Student: The target, a plasmid stabilization protein from Candidatus Uhrbacteria, is: MASRLAVAPLALRDTLAIARYIARDNPDAAVSFITALETTGHALAEMSEMGRRLAFQHPALHNVRHMRVSRAFSAYLIFYRPVHKGVEMIRVLHGARDFPSLFKTER

The starting nanobody is: QVKLEESGGGLVQAGGSLRLSCAASERISNPLTMAWFRQAPGAEREFVAVIFWSGGSTYYADSVKGRFTISRDNAKVTVYLQMNNLKREDTAVYFCAVFSLSYEGGYYTFSFYWGQGTQVTVSS

Predicted starting complex, target first:
Amino acid sequence: MASRLAVAPLALRDTLAIARYIARDNPDAAVSFITALETTGHALAEMSEMGRRLAFQHPALHNVRHMRVSRAFSAYLIFYRPVHKGVEMIRVLHGARDFPSLFKTER
Amino acid sequence: QVKLEESGGGLVQAGGSLRLSCAASERISNPLTMAWFRQAPGAEREFVAVIFWSGGSTYYADSVKGRFTISRDNAKVTVYLQMNNLKREDTAVYFCAVFSLSYEGGYYTFSFYWGQGTQVTVSS
């Protein structure tokens, strides 16, 4: 049975926004980002405990982990949670962003 | 299983034009981006062009800017590459790729599809 990589709506929105941002100056890199993201996501689906736990506590974000996107895109983090038979990708964010503030605005 | 089929390749003289097409064997319900790549013998596959499905934004490799145009058919998940003023260095197998969102087993996931390629040969 294949491991599952679920993509939440905000993670899809994040992915497309990043890809468009990169494409303005380097369209080859934008396509490479998409493939690196997919590759990293499938690796997480196979080994969901590979990423690090979040440093802050929030009841809605329990069991959320993060992992850097592979290859040249390690500035970007995949935020995900383990689920039955895989993972759910919940956000994709640049590592310089203020993560606690971003998750607090979802109230 | 979804398969992509490229067509429109062939032999053309330098300075000529070709139009490549890429169509899916089954409807892809949520395309996100579509791209063309090419690979010359003994070389790595290189990026040619990409179109973002929503909004229709297009981007090109520097080597083809002004000569190649990527476009799409909104009614079908079909992408085209119009290649003008072809040069000998454009000789390659051209592949299309589609990045999409698929719904399976009660959840959405990413899917990436590659075509088998179509040969373009530019002669002097």

Where do they meet?

Tutor: On a helical face of the target, including Leu12, Arg20, Val31 and Ile34, and on a strand spanning Arg4 to Val7. Numbering is sequential along each chain, with no antibody scheme. All structures and binding effects here are computed rather than measured.

Student: The binder's Phe52, in CDR2, rests against target Ala19, Arg20 and Ala23. Does F52I disrupt association?

Tutor: Yes, severely, by prediction. No reliable pose emerges; isoleucine probably cannot cover the same patch as the flat ring.

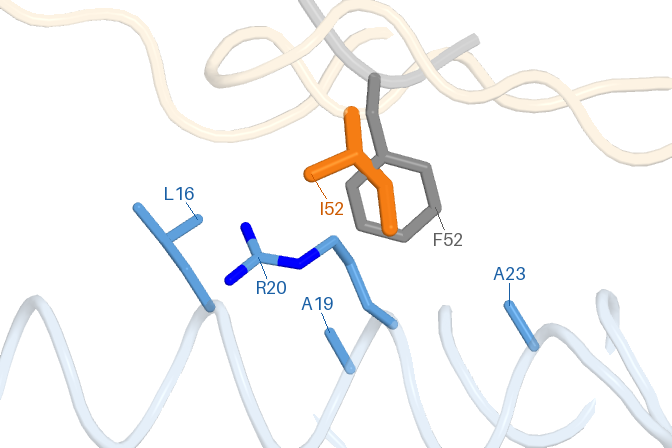
F52I beside target Ala19, Arg20 and Ala23, with the old side chain gray, the new one orange and target residues blue. The close-ups each come from a single predicted structure, whose polar contacts are dashed; the text goes by what most predictions agree on, which may be fewer bonds.

Student: Ser54, also in CDR2, hydrogen-bonds through its backbone to target Arg20. Is S54R likely to be harmful?

Tutor: Yes, the prediction is worse. That bond survives, but binder Tyr107 loses target Leu5. A positive charge may be unwelcome beside Arg20.

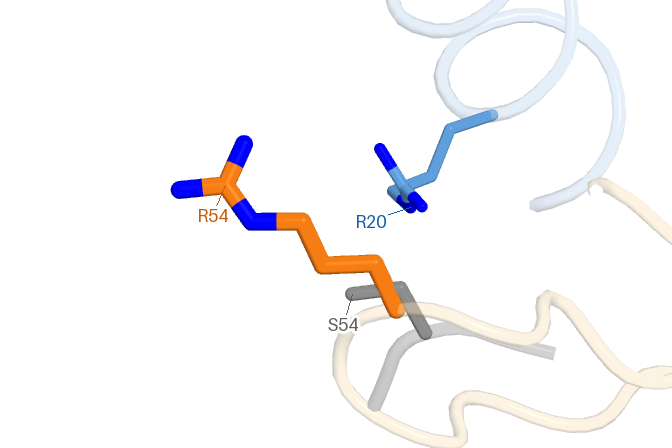
S54R beside target Arg20.

Student: Thr33 in CDR1 just grazes target Ile34. With T33S, would the binder hold on more firmly?

Tutor: No, far less firmly in the model, with no convincing pose. So faint a contact doesn't explain that; perhaps threonine's methyl supports the loop.

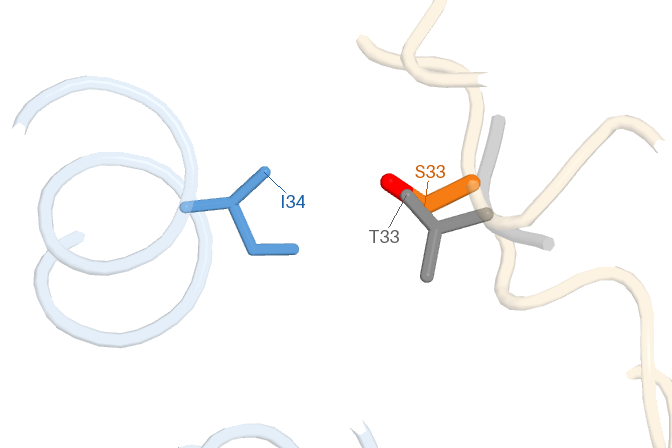
T33S near target Ile34.

Student: Phe99 in CDR3 leans on target Ile34. Does F99V compromise recognition?

Tutor: Yes, predicted recognition suffers badly, and the binder finds no clear placement. Valine may be too short to reach the helix.

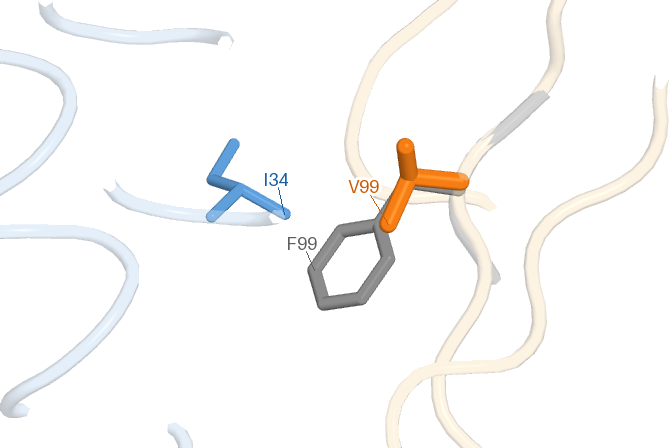
F99V, laid onto the earlier design's pose, near target Ile34.

Student: Back to Phe52, over target Ala19, Arg20 and Ala23. Would F52Q help or hurt?

Tutor: It is predicted to hurt greatly, again leaving no trustworthy pose. With both a greasy and a polar replacement faring badly, the ring's shape seems to matter.

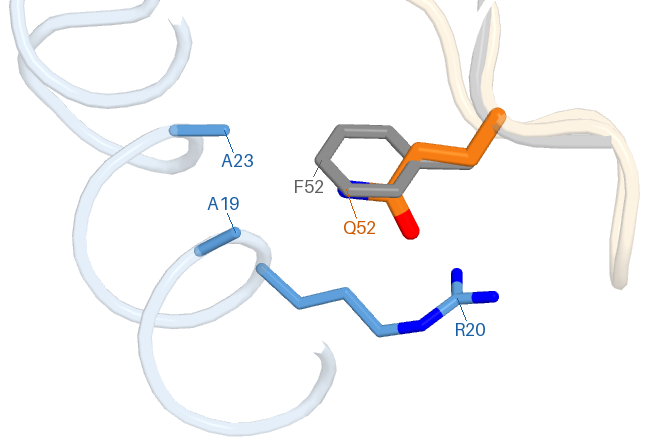
F52Q, laid onto the earlier design's pose, beside target Ala19, Arg20 and Ala23.

Student: Ser57 in CDR2 brushes target Arg20. Does S57D disrupt association?

Tutor: No, predicted association improves, and this mutant becomes the best design so far. Asp57 forms a salt bridge with Arg20, likely turning a marginal contact into a useful pairing of opposite charges.

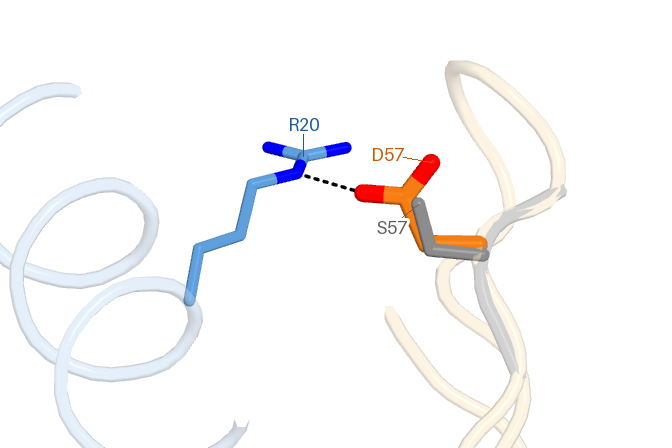
S57D beside target Arg20.

Student: Keeping Asp57, is L32I likely to be harmful? Leu32 in CDR1 nestles against target Leu12 and Leu16.

Tutor: Yes, binding is predicted to weaken. Ile32 keeps Leu12 but loses Leu16, probably because branching nearer the backbone shifts its bulk away.

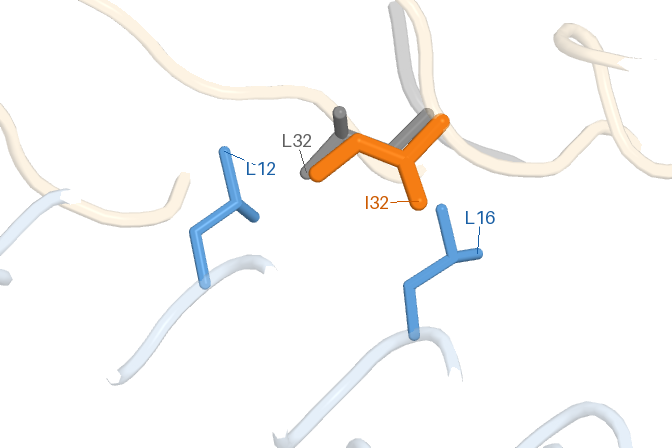
L32I beside target Leu12 and Leu16.

Student: Leu101 in CDR3 only skims target Val7 and Leu12. Would L101M give a firmer hold?

Tutor: No, the modelled hold is looser. Met101 does settle against Leu12, so the contacts don't explain the loss. Methionine's flexibility may carry a cost.

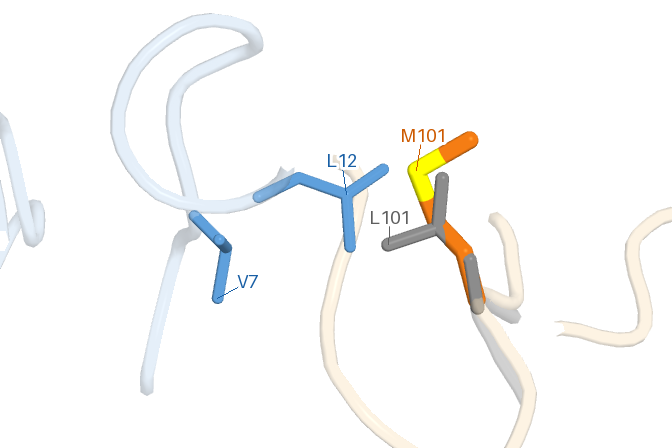
L101M near target Val7 and Leu12.

Student: Tyr107 in CDR3 lies along target Arg4, Leu5 and Ala6. Does Y107H compromise recognition?

Tutor: Yes, the model has recognition declining. His107 retains Arg4 and Ala6 but loses Leu5, suggesting that the smaller, more polar ring covers the strand less well.

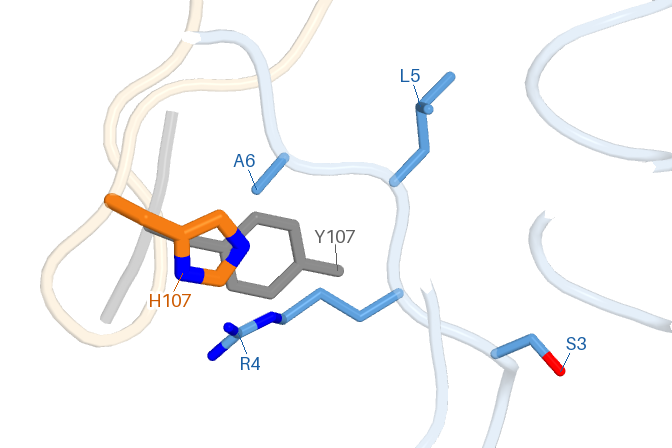
Y107H beside target Ser3, Arg4, Leu5 and Ala6.

Student: Returning to Leu32, against target Leu12 and Leu16, would L32V help or hurt?

Tutor: It is expected to hurt badly, and no dependable pose appears. Valine branches early like isoleucine and is smaller still, so spanning both leucines probably takes leucine's reach.

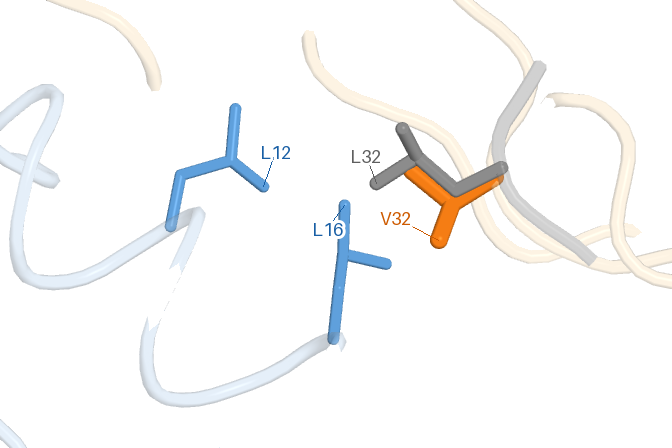
L32V beside target Leu12 and Leu16.

Student: Thr109 in CDR3 hydrogen-bonds to the backbone of target Leu5. Does T109I disrupt association?

Tutor: Yes, the predicted disruption is large. Ile109 has no hydroxyl for that bond and only grazes target residues 4 to 7, although binder Tyr107 picks up target Val83. The bond likely helps align the loop with the strand.

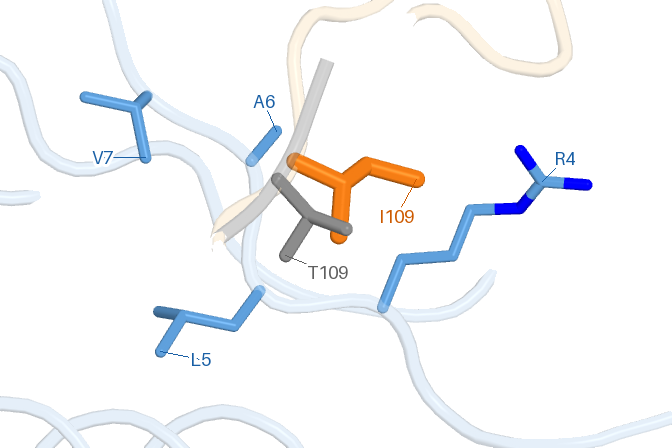
T109I beside target Arg4, Leu5, Ala6 and Val7.

Student: Is F99Q likely to be harmful, given that Phe99 sits against target Ile34?

Tutor: No, it is predicted to be strongly beneficial, making this mutant, with Asp57 and Gln99, the best design so far. Gln99 keeps the Ile34 contact and hydrogen-bonds to target Thr35 and the backbone of target Val31. It seems to combine the reach valine lacks with polar groups phenylalanine lacks.

Other contacts shift too. Binder Ser54 adds a hydrogen bond to target Arg20, and binder Leu101 closes on target Leu12. Binder Phe110 trades target Thr15 for Glu38, while binder Phe47 and Phe112 lose target Val31 and Thr35, respectively.

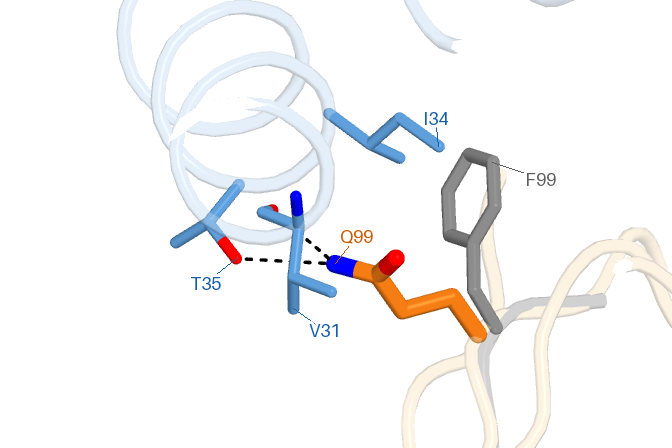
F99Q beside target Val31, Ile34 and Thr35.

Student: In that design, CDR3's Phe112 presses on target Ile34 and Glu38. Would F112L tighten the grip?

Tutor: No, the computed grip is much weaker. Leu112 just brushes Glu38, and binder Tyr107 and Thr109 both lose target Leu5. The ring may brace the whole loop.

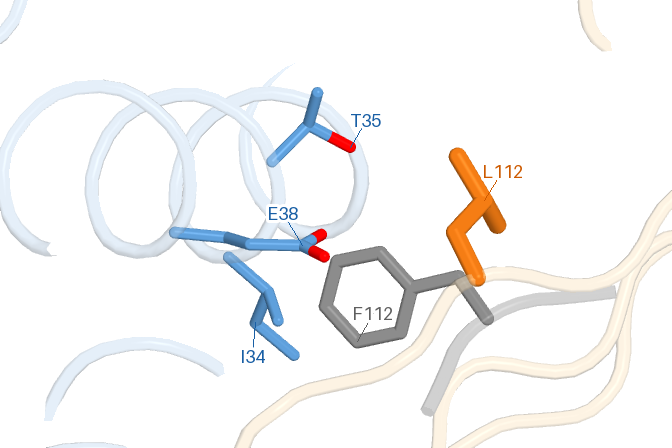
F112L near target Ile34, Thr35 and Glu38.

Student: Ser54 now bonds to target Arg20 through both backbone and side chain. Does S54E compromise recognition?

Tutor: No, predicted recognition is about the same, so serine stays. Glu54 keeps only the backbone bond and forms no salt bridge. Its favorable charge may offset the lost bond, whereas arginine here brings an unfavorable one.

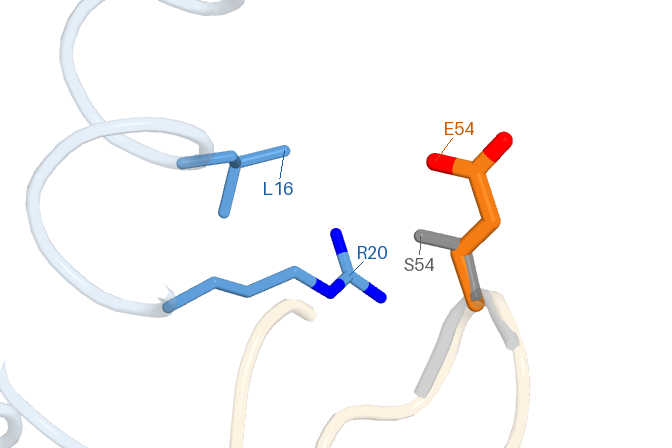
S54E near target Leu16 and Arg20.

Student: Tyr59 in CDR2 lies against target Ala23 and Pro27. Would Y59V help or hurt?

Tutor: The model says it hurts greatly, and gives no credible pose. Aromatic rings stack well on proline, and valine probably leaves a gap.

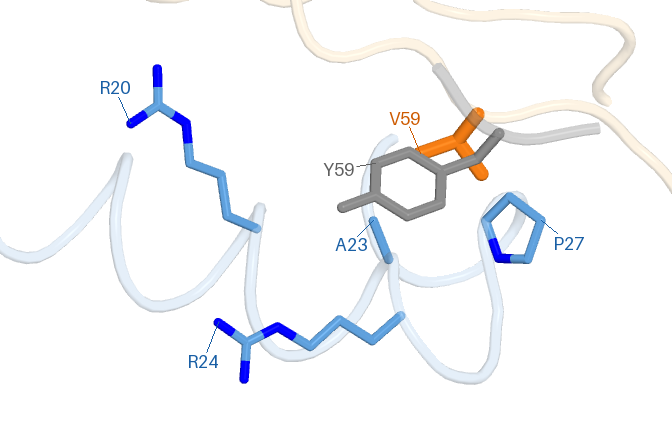
Y59V near target Arg20, Ala23, Arg24 and Pro27.

Student: Tyr108 in CDR3 makes a backbone-to-backbone hydrogen bond with target Val7. Does Y108R disrupt association?

Tutor: Yes, predicted association weakens. The bond persists, but binder Phe112 loses target Ile34 and Glu38. The side chain may therefore influence how the loop sits.

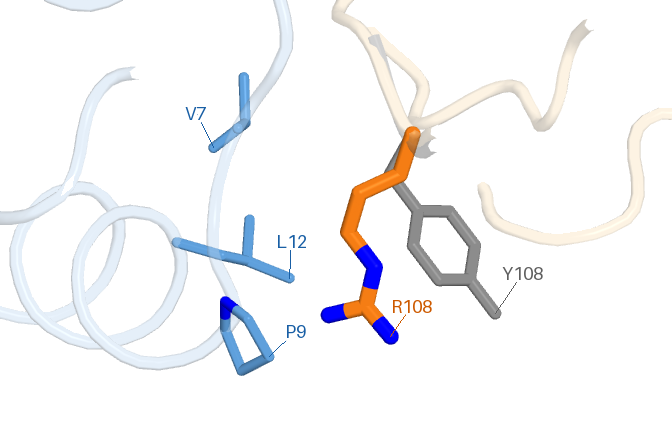
Y108R near target Val7, Pro9 and Leu12.

Student: Which design is best overall?

Tutor: The one carrying S57D and F99Q, predicted to bind far better than the start, with a confidently modelled interface: QVKLEESGGGLVQAGGSLRLSCAASERISNPLTMAWFRQAPGAEREFVAVIFWSGGDTYYADSVKGRFTISRDNAKVTVYLQMNNLKREDTAVYFCAVQSLSYEGGYYTFSFYWGQGTQVTVSS

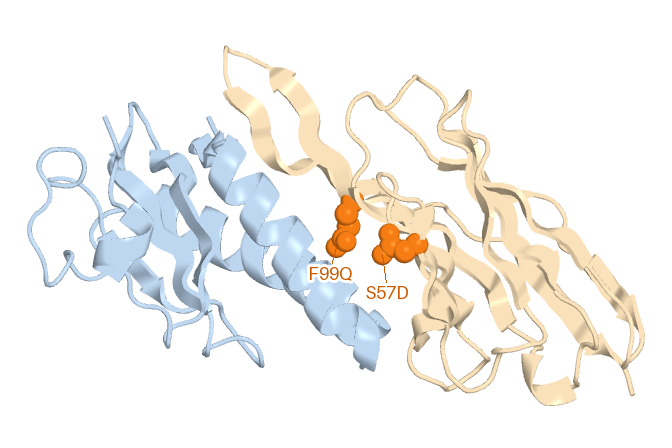
The final complex, target pale blue and binder pale orange, with the changed side chains as orange spheres.

Student: What does this target want from a binder?

Tutor: The predictions favor polar partners at two places on the binder: aspartate at 57 for target Arg20, and glutamine at 99 for target Thr35 and the Val31 backbone. Around them, they favor the aromatic rings of binder Phe52, Tyr59 and Phe112 on the helical face, and Leu32 across target Leu12 and Leu16. Along the target's strand, they favor binder Tyr107's broad ring, Tyr108 with its backbone bond, and Thr109's hydroxyl.

They argue against shrinking those rings, early-branching side chains at binder position 32, valine at 99 and arginine at 54 or 108. Even lightly touching residues, such as binder Thr33 and Leu101, appear sensitive to conservative substitutions.